# A nanobody against a helical surface of a peanut protein

The surface this nanobody covers is helical, with aliphatic and aromatic side chains lying among charged and polar ones. It belongs to a No apical meristem-associated C-terminal domain-containing protein from peanut, Arachis hypogaea, and the sequence may be just one domain of it. Every structure and outcome here is computed, and none has been confirmed by experiment.

Target: MSEDFSERKSSVVKKLSLMEDIKNVREKELMDREKEREMDMQILNADTSTMSEKRRALHEIACEKIIAKWFT

Starting nanobody: QVQLQESGGGLVQAGGSLRLSCAASERLSDILGVGWFRQAPGREREFLAQIFRPHGRTYYAESVKDRTTISRDNAKNTVYLEMNNLNADDTGIYFCAAVRGIGGGRAEYFDYWGQGTQVTVSS

Here is the predicted structure of the unmutated complex.
Amino acid sequence: MSEDFSERKSSVVKKLSLMEDIKNVREKELMDREKEREMDMQILNADTSTMSEKRRALHEIACEKIIAKWFT
Amino acid sequence: QVQLQESGGGLVQAGGSLRLSCAASERLSDILGVGWFRQAPGREREFLAQIFRPHGRTYYAESVKDRTTISRDNAKNTVYLEMNNLNADDTGIYFCAAVRGIGGGRAEYFDYWGQGTQVTVSS
């Protein structure tokens, strides 16, 4: 009787721990996507009128890589 | 809030071309991108083309890229769609749409939509 209750209680604790781990992974994945989106937005919104020709060319490559993600 | 007005639709002969305009209520420099979609009755909106503010980068749906051109005139706050060699399958309502934030290629990314302009291709 006590071992049976202990085994069921241990199983519930393991299940709750797994659910918490899944939640934490999902939360980190959402945070990472938001951070990437914010960085992408900063690049896409940069004022190119004050950039040198070389910097503008590098900026164009960066923008192209970002945009390509939306079409794959 | 961006308002978009399409023009240039109507009846076109098969094998002909269309040229649509999309006038924006805000400067194109304040909008990430403008895209064109079309919709035939009973079908989902189909992405055609998008032009992005940074460097004027363009992107086309594979199905139409060989006969389609998207362009812009920043001074007129207008984006254009040209499509050649039209056929009956090109009949539908053509919409322009704007993305202020981020994204492209799919309707769910577009924040603002025009009313649409009918294009009808006759044989």
């Amino acid at each position: 009787m006590s071992e049976d209750f202990s085994e069921r209680k241990s199983s519930v604790v393991k299940k709750l721990s797994l659910m918490e781990d899944i939640k934490n992974v999902r939360e980190k994945e959402l945070m990472d996507r938001e951070k990437e989106r914010e960085m992408d937005m900063q690049i896409l919104n940069a004022d190119t009128s004050t950039m040198s020709e070389k910097r503008r060319a590098l900026h164009e490559i960066a923008c192209e890589k970002i945009i390509a993600k939306w079409f794959t | 809030q961006v308002q978009l007005q399409e023009s240039g639709g109507g009846l076109v002969q098969a094998g002909g071309s269309l040229r649509l305009s999309c006038a924006a209520s805000e400067r194109l420099s304040d909008i990430l991108g403008v895209g064109w979609f079309r919709q035939a009755p009973g079908r989902e909106r189909e992405f055609l083309a998008q032009i992005f503010r940074p460097h004027g980068r363009t992107y086309y749906a594979e199905s139409v890229k060989d006969r389609t051109t998207i362009s812009r005139d920043n001074a007129k706050n207008t984006v254009y769609l040209e499509m050649n060699n039209l056929n009956a399958d090109d009949t539908g309502i053509y919409f322009c749409a704007a993305v202020r934030g981020i994204g492209g290629g799919r309707a769910e990314y577009f924040d603002y939509w025009g009313q649409g302009t009918q294009v009808t291709v006759s044989s």

Numbering runs sequentially along each chain and follows no antibody scheme. Each step edits the nanobody and is compared with the baseline, the best design up to that point.

## Around the target's Trp70 and Phe71

The first step changes Tyr59 to Met in CDR2, removing a ring that rests against the target's Phe71. The edit sharply lowers predicted affinity. The variant has no reliable placement on the target, so its contacts cannot be read. A flexible methionine is probably a poor substitute for a flat ring against Phe71.

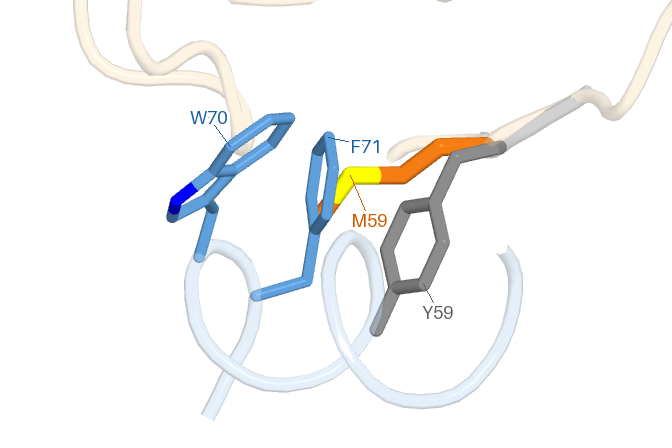
Tyr59 to Met, laid onto the earlier design's pose near the target's Trp70 and Phe71, with the old side chain gray, the new one orange and target residues blue. In every panel, a dashed line is a polar contact in that particular model; the text goes by what most predictions agree on, which may be fewer bonds.

Next comes Phe52 to Ile, also in CDR2, where the phenylalanine lies against the target's Ile67, Trp70 and Phe71. According to the prediction, this makes the binder much worse at holding the target. No dependable pose emerges. Isoleucine is hydrophobic too, but its short, branched shape likely cannot span that patch.

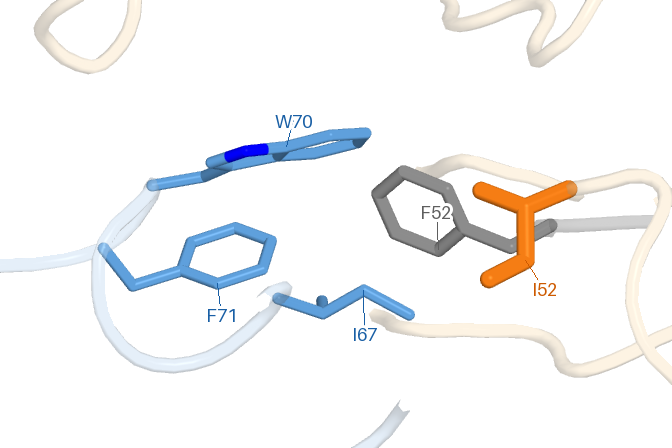
Phe52 to Ile, with the target's Ile67, Trp70 and Phe71.

Phe52 to Leu replaces the same ring between the target's Ile67, Trp70 and Phe71 with a side chain that branches farther out. After this edit, the computed affinity is far lower. The pose is again uncertain, which suggests that the site needs the shape of the ring as well as its hydrophobicity.

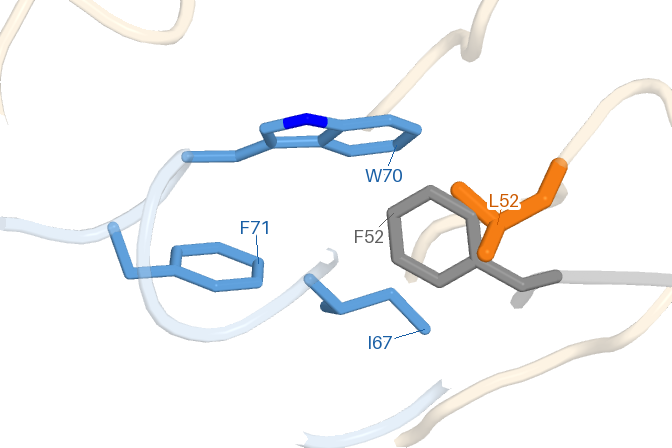
Phe52 to Leu, with the target's Ile67, Trp70 and Phe71.

The following step pairs Tyr59 to Leu with Gly103 to Val. The tyrosine meets the target's Phe71, while the glycine, in CDR3, only grazes its Trp70. Against the baseline, this variant ranks far lower for predicted binding. It cannot be placed with confidence. Losing the ring could account for that, as could crowding at the glycine, and the step does not separate them.

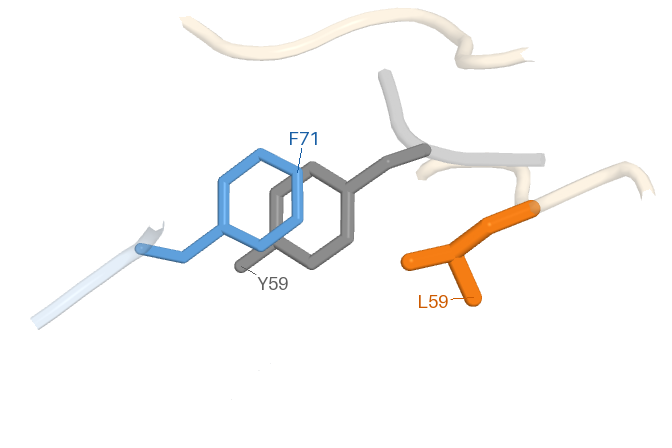
Tyr59 to Leu, with the target's Phe71.

## The loops around the target's Leu44 and its aromatic patch

In CDR1, Leu32 to Asp puts a charge where the leucine touches the target's Leu44 and Trp70. On this prediction, binding would be weaker. The model settles on no clear pose. A carboxylate beside those nonpolar side chains would probably give up water with little in return.

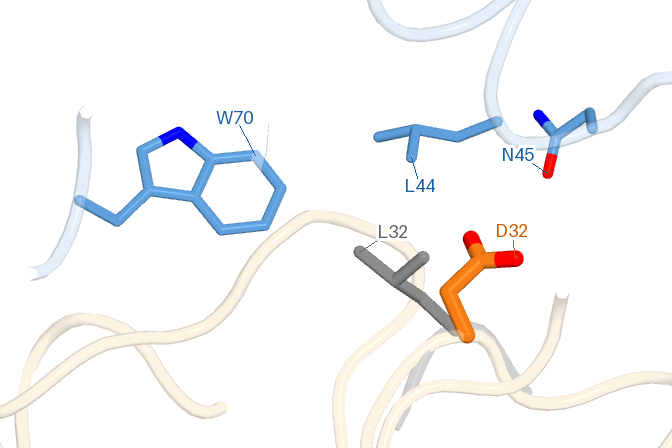
Leu32 to Asp, laid onto the earlier design's pose, with the target's Leu44, Asn45 and Trp70.

Arg100 to Lys changes a CDR3 residue that makes no consistent contact with the target. The edit raises predicted affinity, and this variant becomes the baseline. The lysine keeps the positive charge and has no lasting contact either. An indirect effect on the loop is possible, but the contacts do not explain the gain.

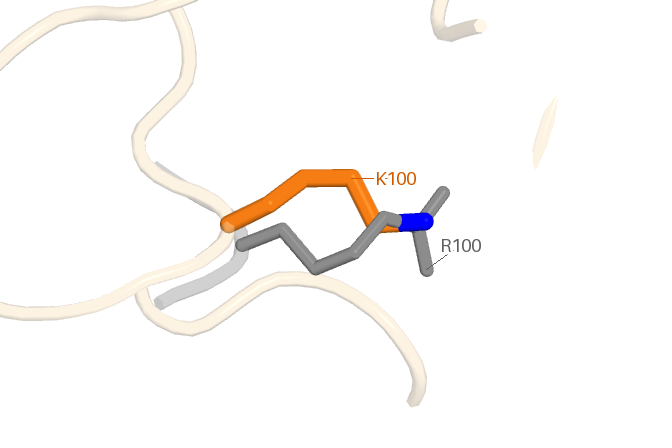
Arg100 to Lys, with no target residue close enough to be drawn.

Back in CDR2, Arg53 to Tyr replaces a residue that hydrogen-bonds to the target's Asn45. The model makes this binder much worse at holding the target, and leaves its position unresolved. Tyrosine can donate a hydrogen bond, but its rigid ring may be unable to present the donor where the flexible arginine does.

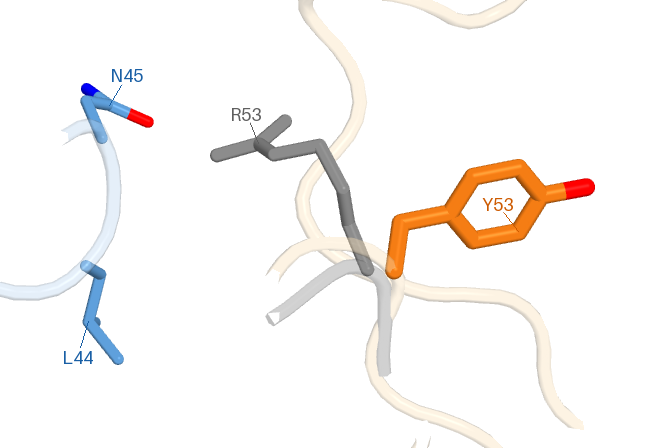
Arg53 to Tyr, laid onto the earlier design's pose, with the target's Leu44 and Asn45.

Tyr59 to Trp now comes together with Gly103 to Ala. In the current baseline the tyrosine touches the target's Ile67 as well as Phe71, and the glycine brushes Trp70. After these edits, the expected affinity is far lower, with no trustworthy pose. Keeping an aromatic residue at binder position 59 does not secure this variant, though either the larger ring or the added methyl at 103 could be responsible.

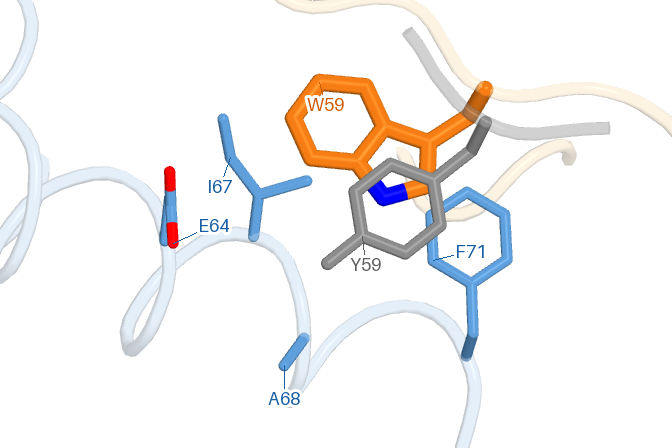
Tyr59 to Trp, with the target's Glu64, Ile67, Ala68 and Phe71.

Within CDR3, Ile102 to Leu is combined with Gly105 to Arg. The isoleucine sits against the target's Met41, Leu44 and Trp70, and the glycine is just within reach of its Phe71. Compared with the baseline, the pair ranks far lower for modelled binding. No pose is reliable enough to interpret. A long, charged side chain near Phe71 could be disruptive, but the altered branching at 102 cannot be excluded.

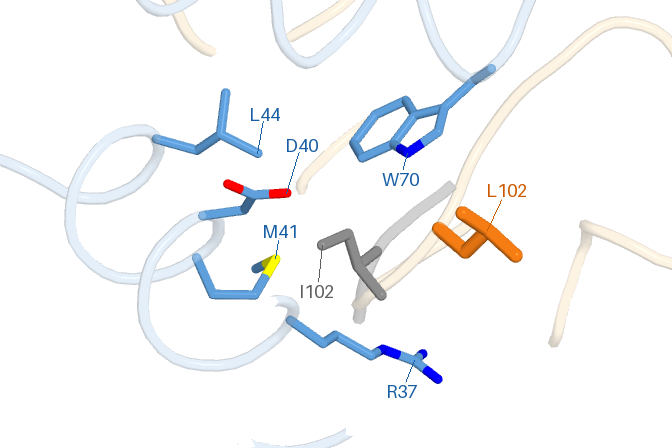
Ile102 to Leu, with the target's Arg37, Asp40, Met41, Leu44 and Trp70.

Gly103 to Phe, made alone, adds a ring where the binder's backbone skims the target's Trp70. On this prediction, binding would be much weaker. The complex is poorly defined, so there is no evidence of the two rings stacking. The loop may have no room for a side chain here, or may need a backbone conformation that favors glycine.

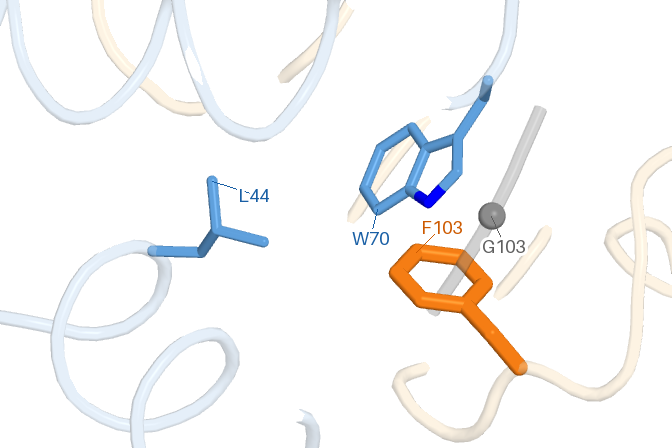
Gly103 to Phe, laid onto the earlier design's pose, with the target's Leu44 and Trp70.

Phe52 to Trp enlarges the ring that meets the target's Ile67, Trp70 and Phe71. The effect is a steep drop in predicted affinity, and the placement becomes uncertain. Taken with isoleucine and leucine, this points to a site that fits phenylalanine closely, where aromatic character alone is insufficient.

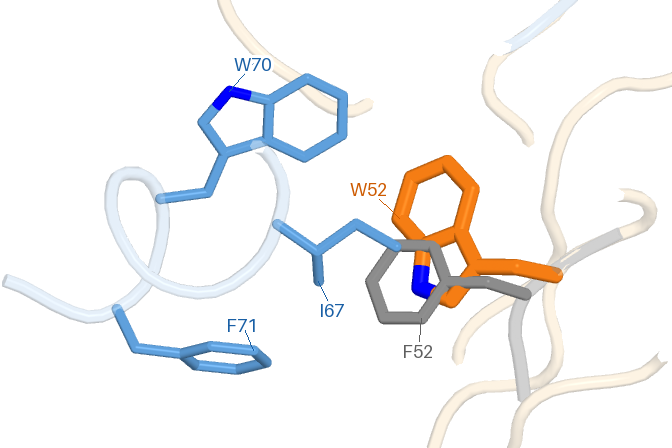
Phe52 to Trp, with the target's Ile67, Trp70 and Phe71.

Arg53 to Glu reverses the charge of the residue that bonds to the target's Asn45. According to the prediction, the binder becomes far worse at holding the target. It finds no convincing pose. Since neutral tyrosine also fares badly, the likely common loss is arginine's long reach, donor groups or positive charge.

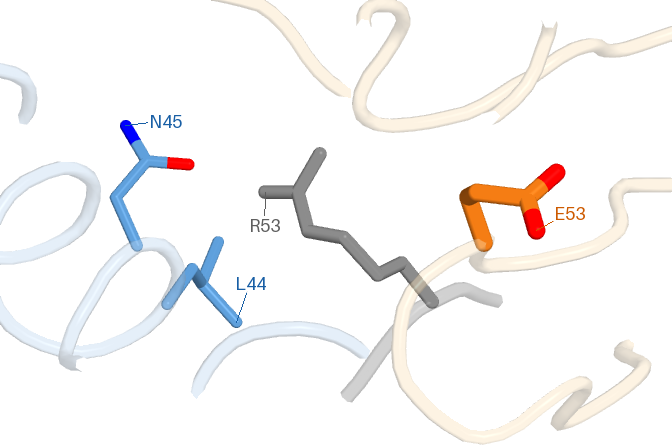
Arg53 to Glu, with the target's Leu44 and Asn45.

Gly103 to Ser puts a small polar side chain at the point of glancing contact with the target's Trp70. After this edit, the computed affinity is much lower, again without a secure pose. With serine and phenylalanine each costly alone, the loop seems to need glycine itself. The earlier valine and alanine edits may therefore have contributed to the losses in their pairs.

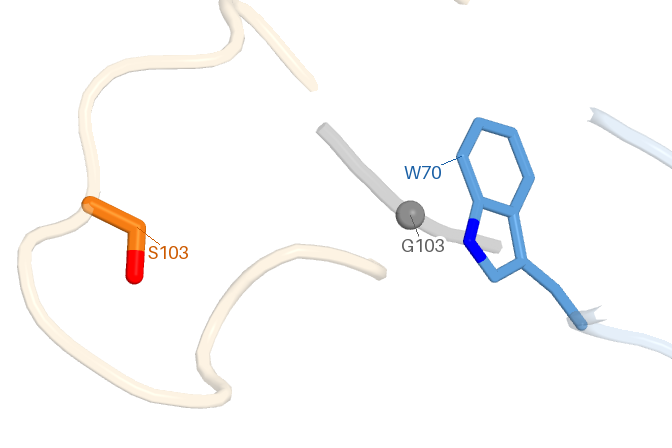
Gly103 to Ser, laid onto the earlier design's pose, with the target's Trp70.

Phe52 to Leu returns, this time in the binder carrying Lys100, and again removes the ring from the target's Ile67, Trp70 and Phe71. The variant ranks far below the baseline for predicted binding. Its pose remains undetermined, so the apparent need for phenylalanine holds in both backgrounds.

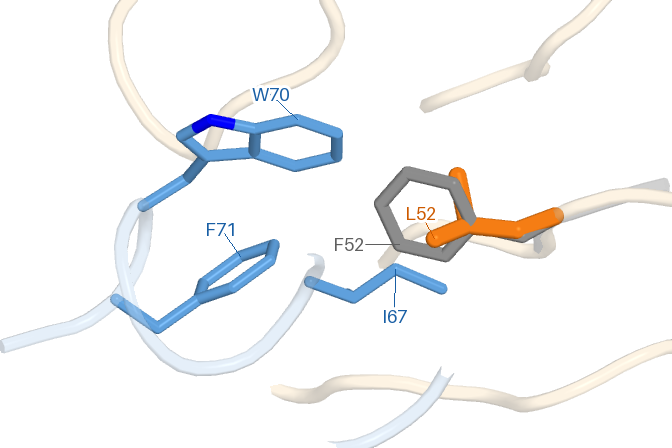
Phe52 to Leu, laid onto the earlier design's pose, with the target's Ile67, Trp70 and Phe71.

## Along the target's Arg56 to Ile67, and beside its Asp40

Arg57 to Ile changes a CDR2 residue that lies along the target's Glu64 and Ile67. The arginine forms a salt bridge with Glu64 in the starting design, though not in the current baseline. On this prediction, binding would be stronger, and Ile57 joins Lys100 in the baseline. The isoleucine keeps both neighbors and also reaches the target's Cys63, while elsewhere the binder's Ile102 loses touch with the target's Leu44. A compact hydrophobic side chain probably covers this part of the helix better, making the charge dispensable.

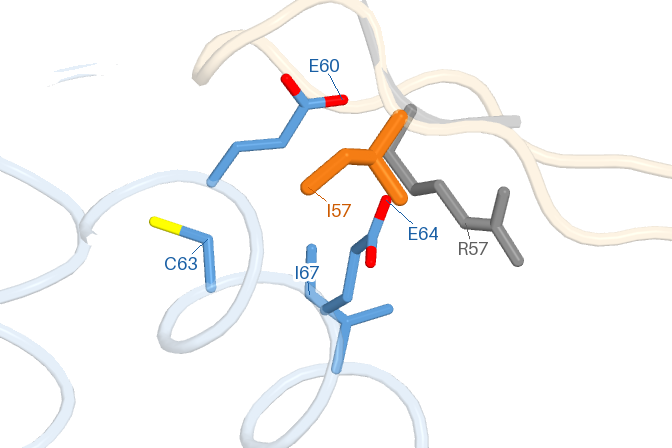
Arg57 to Ile, with the target's Glu60, Cys63, Glu64 and Ile67.

Ile57 to Thr is then paired with Tyr59 to Phe. The isoleucine covers the target's Cys63, Glu64 and Ile67, and the tyrosine leans on its Phe71. Together these edits greatly lower predicted affinity. Thr57 retains only Ile67, Phe59 still meets Phe71, and the binder's Pro54 picks up the target's Leu44. The reduced coverage at 57 is a plausible cause, but the missing tyrosine hydroxyl may matter too.

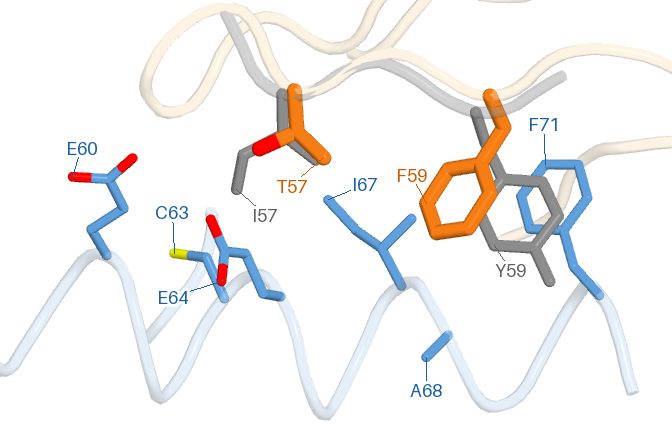
Ile57 to Thr and Tyr59 to Phe, with the target's Glu60, Cys63, Glu64, Ile67, Ala68 and Phe71.

His55 to Tyr in CDR2 comes with Ile102 to Tyr in CDR3. The histidine touches the target's Arg56, His59, Glu60 and Cys63, hydrogen-bonding to His59 and the backbone of Glu60. The isoleucine contacts the target's Arg37, Met41 and Trp70. According to the prediction, the pair makes the binder better at holding the target, and both edits are kept.

Tyr55 lies against the target's His59 and Glu60, keeps the hydrogen bond to His59 and bonds to the backbone of Arg56 instead of Glu60. Tyr102 retains the target's Arg37 and Trp70, gives up Met41, and gains both packing and a hydrogen bond with Asp40. A ring tipped with a hydroxyl plausibly suits these partly polar sites, although neither edit can be credited separately.

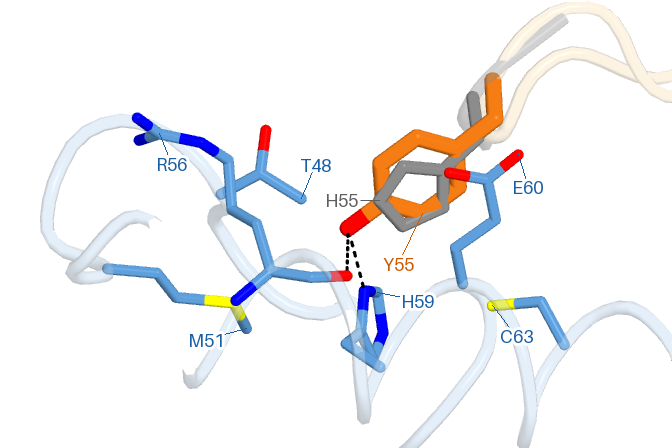
His55 to Tyr, with the target's Thr48, Met51, Arg56, His59, Glu60 and Cys63.

## The whole interface

The best design overall carries Arg100 to Lys, Arg57 to Ile, His55 to Tyr and Ile102 to Tyr. Its predicted binding is far better than that of the start, and its interface is modelled with confidence.

Final nanobody: QVQLQESGGGLVQAGGSLRLSCAASERLSDILGVGWFRQAPGREREFLAQIFRPYGITYYAESVKDRTTISRDNAKNTVYLEMNNLNADDTGIYFCAAVKGYGGGRAEYFDYWGQGTQVTVSS

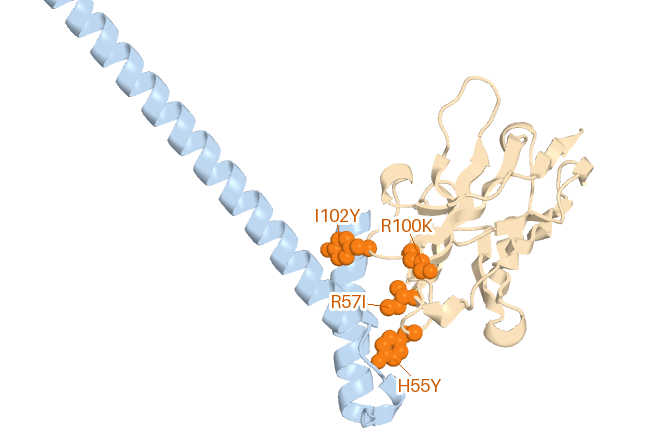
The final complex, with the target pale blue, the binder pale orange and the side chains that differ from the start as orange spheres.

The predictions favor close nonpolar packing over the target's Ile67, Trp70 and Phe71. On the binder, that means phenylalanine at 52, tyrosine at 59 and leucine at 32, with Phe47 and Gln50 also meeting Phe71, though these last two are untested. Isoleucine at 57 extends the cover to the target's Cys63 and is preferred to arginine, even beside Glu64.

Around that core, the predictions favor side chains that can hydrogen-bond: the binder's Arg53 to the target's Asn45 and, as a pair, its Tyr55 to the target's His59 and Arg56 backbone and its Tyr102 to the target's Asp40. Lysine is preferred at binder position 100 for reasons the contacts leave open.

They argue against resizing the binder's Phe52, replacing its Tyr59 or Arg53, putting an acid at 32, or adding a side chain at Gly103. Even conservative swaps can be costly in the model, and a glycine that scarcely meets the target is not necessarily spare room.